Reading a Nanobody Interface on an AraC Family Regulator

An arginine on a loop, near a tyrosine and several helix-borne leucines, marks this site on an AraC family transcriptional regulator from a Bacteroidales bacterium. Every structure and binding outcome here is predicted; none is measured.

Target sequence: MTKLYSKVLGLMEEKRPWLDGDFCVGQLAKRLFCSRSVLSKTINICSGHNFRWLVNYYRIIYAAALMKKDPYMKIEEVAKLSGFNTLPTFNSAFKLMMKERPSEYMARVREATLPRRLPSMSRGLRP

Starting nanobody: EVQLVESGGGVVQPGGSLRLSCVASRIISNSDYIAWYRQTPGNQRDWLATIRDNGIKNYADSVKGRFTVSRDNAKNTVYLQMNSLRPEDTALYYCRDGLDLYWGQGTLVTVSS

This is the structural model for those sequences.
């Protein structure tokens, strides 16, 4: 059971299948050569959460990292790049994991990344 | 640094198709993904589609089902296949390597009757 869960985490971190919006427990079970039932039980016992929660954990961490790299990216783009199919699902998962809305998080990152004083002639704008 | 060159734009009728190409002029960096964007005058660039090294693809809702992104690693090229084109698809189209700092010149697509 712990050996199987280590393989789950390794695959999640190395191959990042959760970036695919269609990623499901059946696909993971096929890759790991185990039944869906054994896989779901293993994830529940080892992580204390279901498969969907685990997938959303990885997706939200990735989304937050995107926002730190480009805090002017559109929220819809962040959600889709992170593997979410719909914005409502992204917003719910983000609030659950980060304890604030995506817009609130991004606004804080923008404020934190502004220069203390902008040089009048050297404003390097990204489009 | 890495320079991506867009091509394949042109004038087409509504309902038509075009395939855009994104070719690296230098070895592509180890970025996470290549993405397509488009821009109309006076507006921000809109993200359209992404393809990753492992083949995972993502699409904006506005183009899903009509646009398909693909790559040919032997040619170091990413493609955007655009089908069922509409006048509102008229724009300057860009490809970008992840969150690269700079943009190319783009390739113009005009959809007009």
């Amino acid at each position: 059971m712990t050996k199987l869960y280590s393989k789950v985490l390794g695959l999640m971190e190395e191959k990042r299948p959760w970036l695919d919006g269609d990623f499901c427990v059946g696909q993971l079970a096929k890759r790991l050569f185990c039944s869906r039932s054994v896989l779901s039980k293993t994830i529940n016992i080892c992580s204390g959460h279901n498969f969907r929660w685990l997938v959303n954990y990885y997706r939200i961490i990735y989304a937050a990292a995107l926002m730190k790299k480009d805090p002017y990216m559109k929220i819809e783009e962040v959600a889709k790049l992170s593997g979410f199919n719909t914005l409502p699902t992204f917003n719910s998962a983000f609030k659950l994991m980060m304890k604030e809305r995506p817009s609130e998080y991004m606004a804080r990152v923008r404020e934190a990344t502004l220069p203390r004083r902008l040089p009048s002639m050297s404003r390097g704008l990204r489009p | 640094e890495v320079q991506l060159v867009e091509s394949g734009g042109g004038v087409v009728q509504p309902g038509g198709s075009l395939r855009l190409s994104c070719v690296a002029s230098r070895i592509i960096s180890n970025s996470d993904y290549i993405a397509w964007y488009r821009q109309t005058p006076g507006n921000q660039r809109d993200w359209l589609a992404t393809i990753r090294d492992n083949g995972i693809k993502n699409y904006a809702d506005s183009v899903k089902g009509r646009f398909t992104v693909s790559r040919d690693n032997a040619k170091n090229t990413v493609y955007l296949q655009m089908n069922s084109l509409r006048p509102e698809d008229t724009a300057l189209y860009y490809c970008r390597d992840g969150l690269d700092l700079y943009w190319g010149q783009g390739t113009l697509v005009t959809v007009s009757s």

Numbering runs sequentially along each chain, not by an antibody scheme. Each mutant is built from and compared with the current lead, initially the starting nanobody.

Problem: Binder D32, in CDR1, forms a salt bridge with target R16 and a hydrogen bond with target Y62. What does D32G do?

Solution: Computed binding goes down sharply, and no reliable pose emerges. Glycine removes the carboxylate and loosens the backbone, either of which could explain the loss.

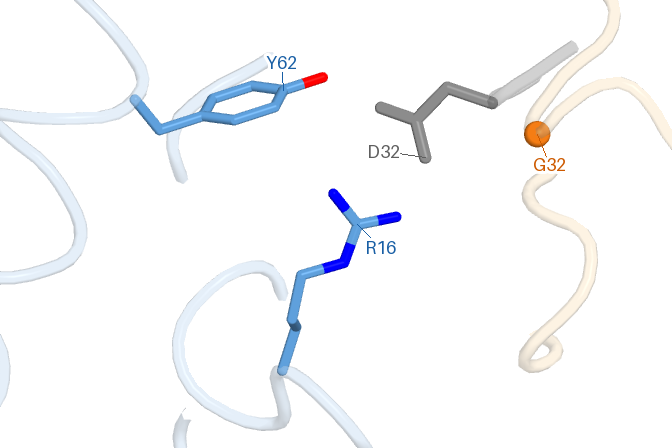
D32G overlaid on the earlier pose, with the old side chain gray, the new residue orange, and target R16 and Y62 blue. These views use one predicted model apiece and draw its polar contacts as dashes; only those that persist from model to model count as bonds in the text.

Problem: Binder R52, in CDR2, rests against target L19 and hydrogen-bonds to Y62 and the L81 backbone, but lies near the like-charged R16. How does R52Q fare?

Solution: The modelled interaction gets much weaker, leaving the pose uncertain. Glutamine removes the repulsion but may fill this spot poorly.

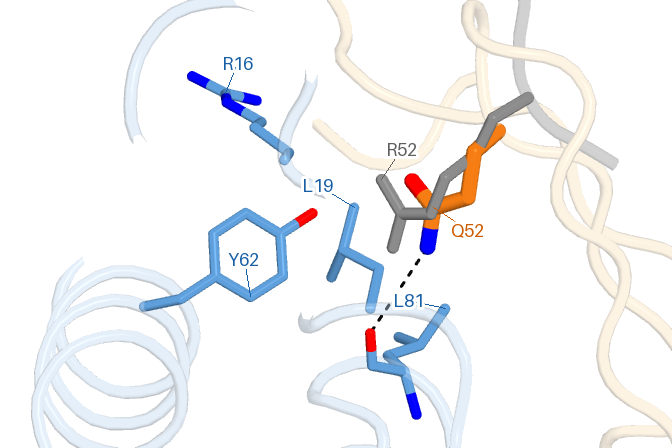
R52Q with target R16, L19, Y62 and L81.

Problem: What if R52N offers those same target neighbours a shorter amide?

Solution: This too is computed to be highly unfavorable, with no dependable placement. Removing the charge is apparently not enough.

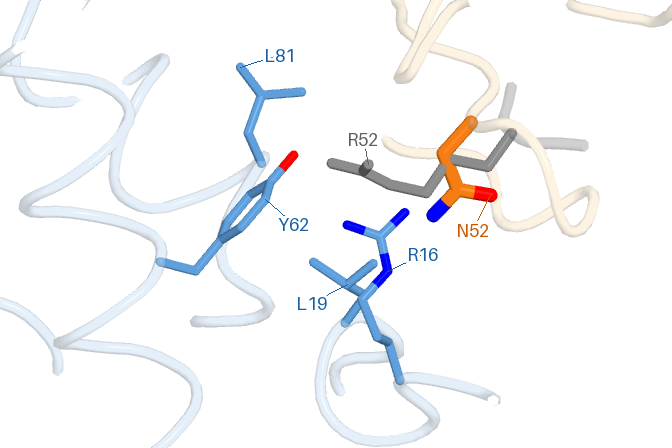
R52N among target R16, L19, Y62 and L81.

Problem: Binder N54, in CDR2, only grazes target K15. What follows from N54L?

Solution: It is predicted to destabilize the complex severely. No clear pose remains, but leucine may suit a polar loop position badly.

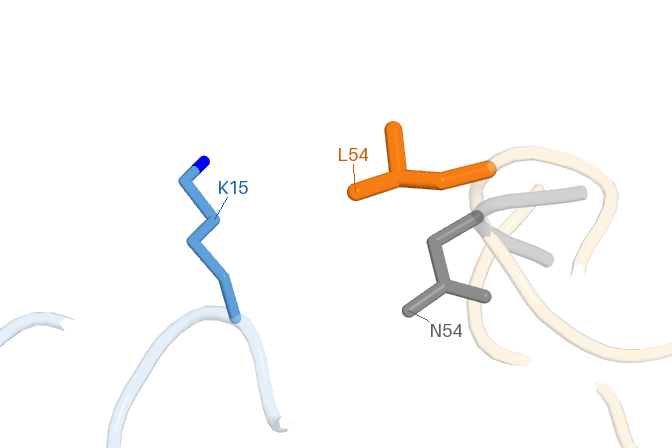
N54L overlaid on the earlier pose, beside target K15.

Problem: Binder R96, in CDR3, makes marginal contact with target D70. What happens when R96D reverses its charge?

Solution: Computed binding drops steeply, and the geometry becomes unreliable. Repulsion between the two aspartates is a plausible cause.

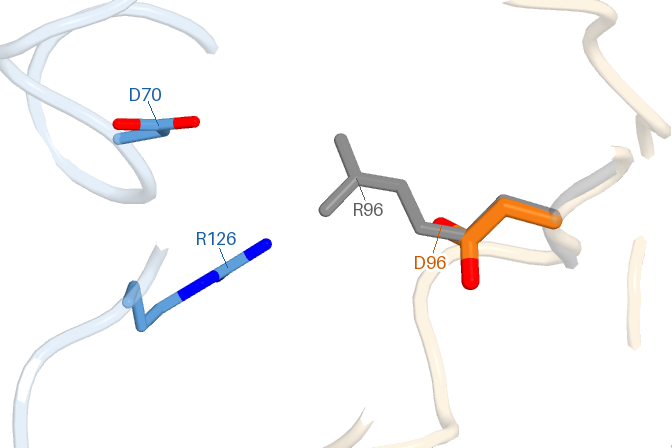
R96D overlaid on the earlier pose, with target D70 and R126.

Problem: Binder R52 and its CDR2 neighbour I56 both touch target L19, and I56 also meets D20. What do R52L and I56R do together?

Solution: The pair is computed to be strongly unfavorable and yields no trustworthy pose. Lost hydrogen bonds at 52 or disturbed packing at 56 could be responsible.

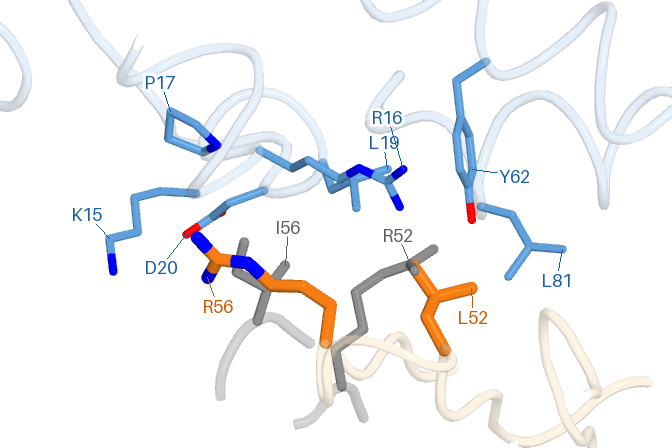
R52L and I56R with target R16, L19, D20, Y62 and L81.

Problem: Binder D100, in CDR3, has no consistent target partner. How does D100Q compare?

Solution: The modelled interaction gets far weaker, without a settled pose. Contacts do not explain this; perhaps the aspartate shapes its own loop.

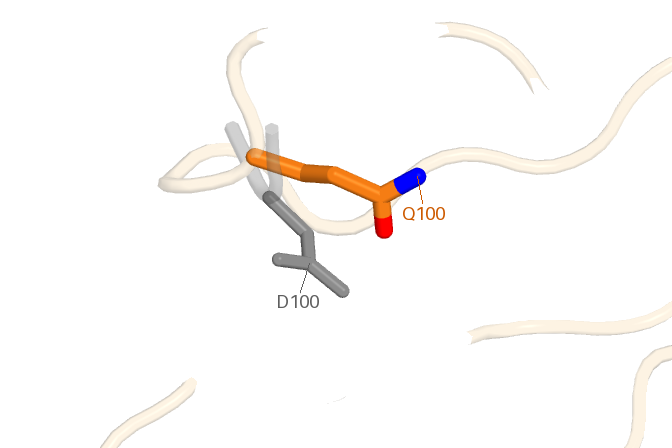
D100Q, with no target residue close enough to draw.

Problem: Binder N58, in CDR2, leans on target K80 and hydrogen-bonds to its backbone. What does the longer amide of N58Q do?

Solution: Computed binding is about unchanged, so the current lead stays. Glutamine bonds to the backbones of target L19, K80 and L81 and touches L81, while binder Q44 meets target K74. Extra hydrogen bonds may merely repay the cost of shedding water.

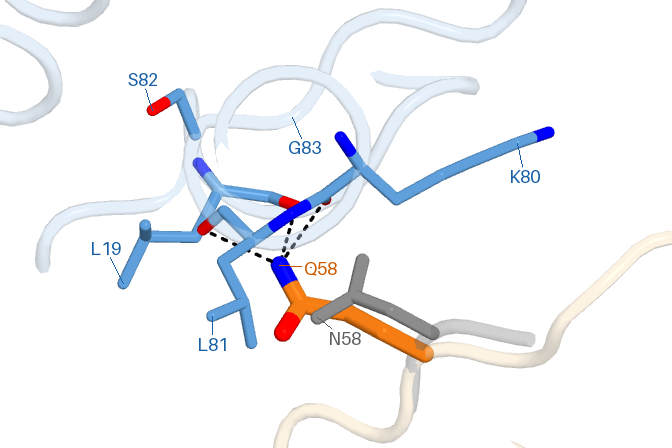
N58Q with target L19, K80 and L81.

Problem: Binder L99, in CDR3, lies against target K69 and M73, while binder R52 bonds to target Y62 near R16. What comes of combining R52H and L99P?

Solution: The pair is predicted to stabilize the complex, and this mutant becomes the current lead. Histidine nestles against target L19 and Y62 and keeps the L81 backbone bond; proline retains the K69 contact. Binder D53 gains a salt bridge with target R16, while binder D32 and I56 gain packing with target Y62 and P17, respectively. Histidine probably relieves repulsion while offering a ring the amides lack, and proline may stiffen CDR3, but neither can be credited alone.

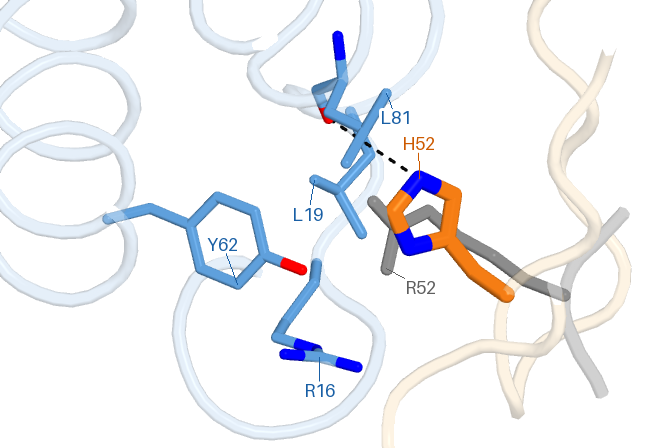
R52H with target R16, L19, Y62 and L81.

Problem: Binder N58 now hydrogen-bonds to the backbones of target L19 and K80, and still leans on K80. What is the effect of N58A?

Solution: Computed binding goes up, and the substitution is carried forward. Alanine keeps only the K80 packing, and binder I56 loses target P17. Since neither amide does as well, polar bonds here may be worth less than an easy fit.

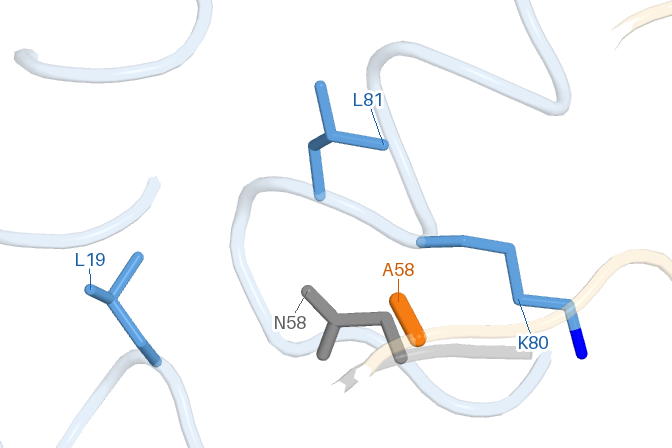
N58A beside target L19, K80 and L81.

Problem: Binder L101, in CDR3, just brushes target D70. What does L101R bring?

Solution: The modelled interaction holds about steady, and the substitution is not kept. Arginine finds no lasting partner, so a nearby opposite charge does not guarantee a salt bridge.

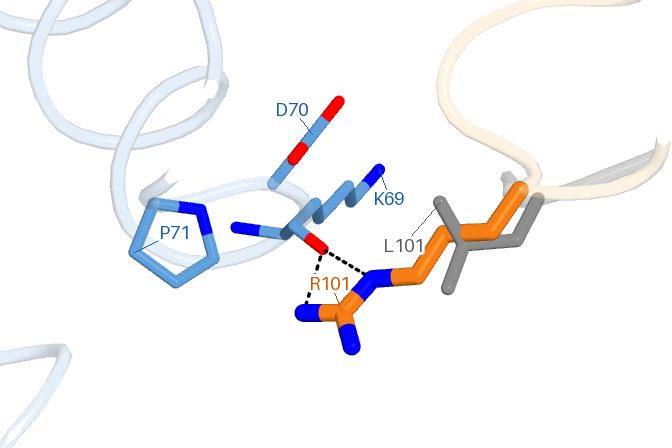
L101R with target K69, D70 and P71.

Problem: In CDR2, binder T50 touches target L81, and binder I56 touches target L19 and D20. How do T50E and I56L fare together?

Solution: They are predicted to destabilize the complex greatly, leaving no credible pose. A carboxylate against a leucine is probably costly, though the altered branching at 56 may also matter.

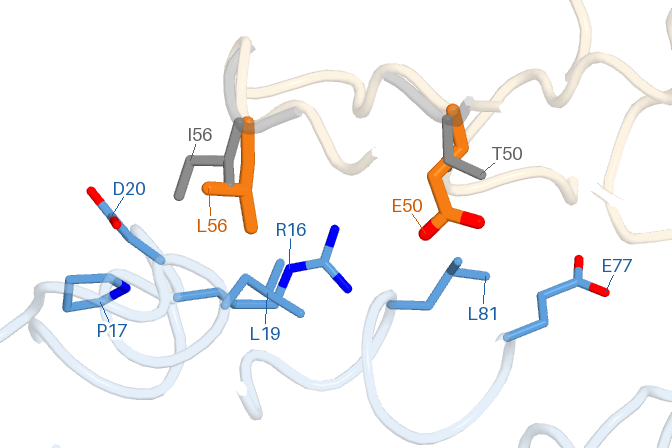
T50E and I56L overlaid on the earlier pose, with target L19, D20, E77 and L81.

Problem: What if L101G removes the binder side chain that skims target D70?

Solution: The change is computed to be favorable and joins the current lead. Glycine has no persistent target contact, so contacts offer no explanation. It may allow a CDR3 shape that is harder for leucine or arginine to adopt.

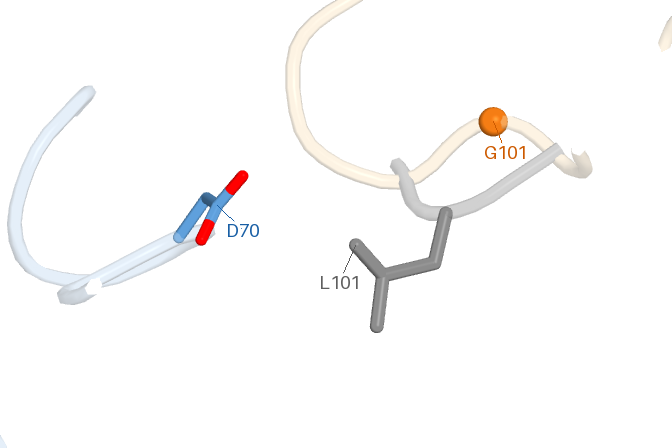
L101G near target D70.

Problem: Binder D32 engages target R16 and Y62, and binder P99 now rests on target L66 and K69. What results from D32Y with P99I?

Solution: Computed binding falls a long way, and the pose is unresolved. Losing the salt bridge is a likely cause, in line with D32G, but isoleucine may contribute.

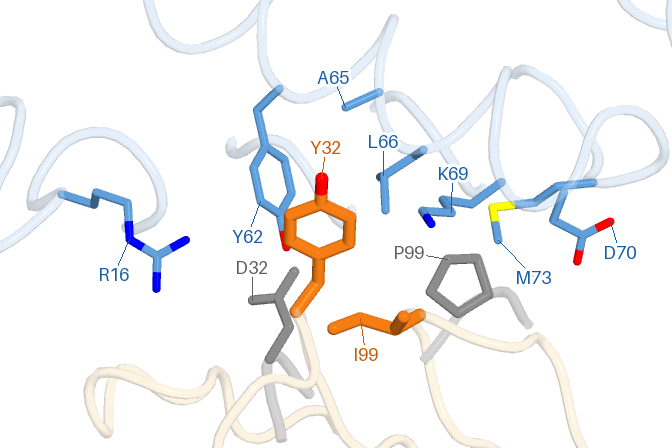
D32Y and P99I with target R16, Y62, L66 and K69.

Problem: What if P99Y alone replaces the binder proline lying against target L66 and K69?

Solution: The modelled interaction gets weaker, so proline stays. Tyrosine hydrogen-bonds through its backbone to target K69 but loses the packing, suggesting that a compact ring fits better.

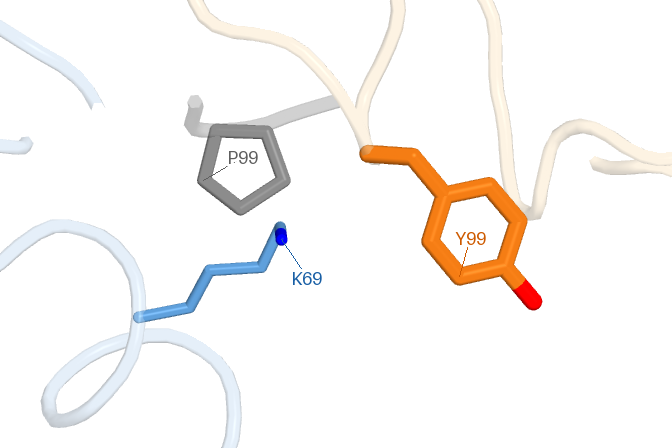
P99Y beside target K69, with the old binder overlaid on the new pose.

Problem: Binder N54 now hydrogen-bonds to the backbone of target K15. What does the similarly shaped but charged N54D do?

Solution: It is computed to be very unfavorable and is discarded. Aspartate forms a salt bridge with target R16, but the K15 bond disappears, as does binder A58's contact with target K80. Neither aspartate nor leucine has a side-chain hydrogen-bond donor, which may matter here.

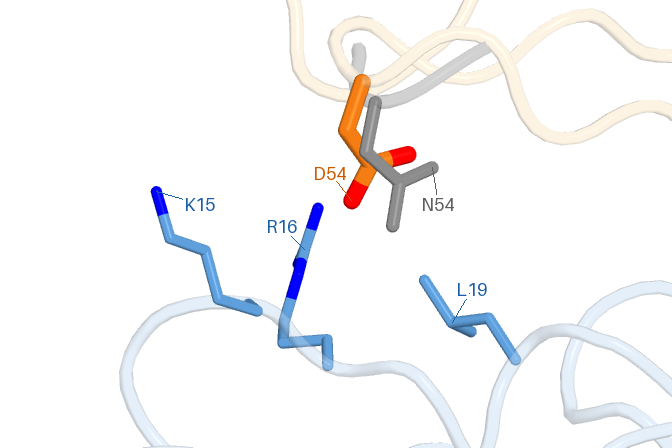
N54D with target K15, R16 and L19.

The best design carries R52H, N58A, L99P and L101G. Its computed binding is far stronger than the starting nanobody's, and its interface is confidently predicted.

Final nanobody: EVQLVESGGGVVQPGGSLRLSCVASRIISNSDYIAWYRQTPGNQRDWLATIHDNGIKAYADSVKGRFTVSRDNAKNTVYLQMNSLRPEDTALYYCRDGPDGYWGQGTLVTVSS

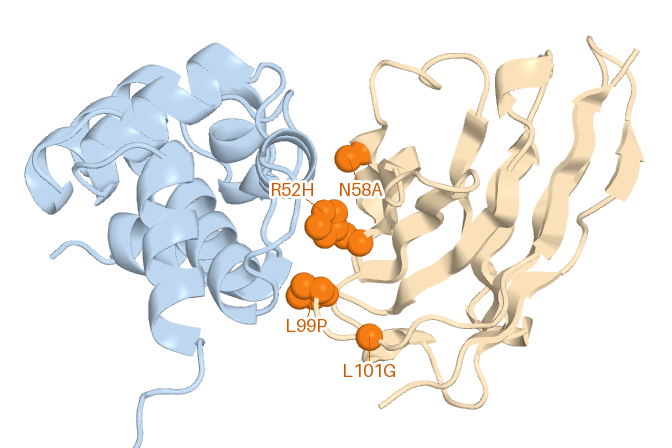
The final complex, with the target pale blue, the binder pale orange, and side chains that differ from the start as orange spheres.

What, then, does this target want? The predictions favor acidic binder residues at 32 and 53 around target R16, asparagine at 54 for the K15 backbone, and arginine at 96 opposite target D70. They favor histidine at 52 against target L19 and Y62 together with proline at 99 against L66 and K69, small residues at 58 and 101, and a retained aspartate at 100.

In the model, binder Y33, W47, T50 and I56 cover the target's leucines, while framework Y37, D46 and D61 pair with target E77, K74 and K80, though none is tested alone. The predictions argue against removing the acid at 32, amides at 52, leucine at 54, tyrosine at 99, and acids at 54, 96 or possibly 50. Overall, they favor side chains that fit their surroundings over those that simply add polar contacts.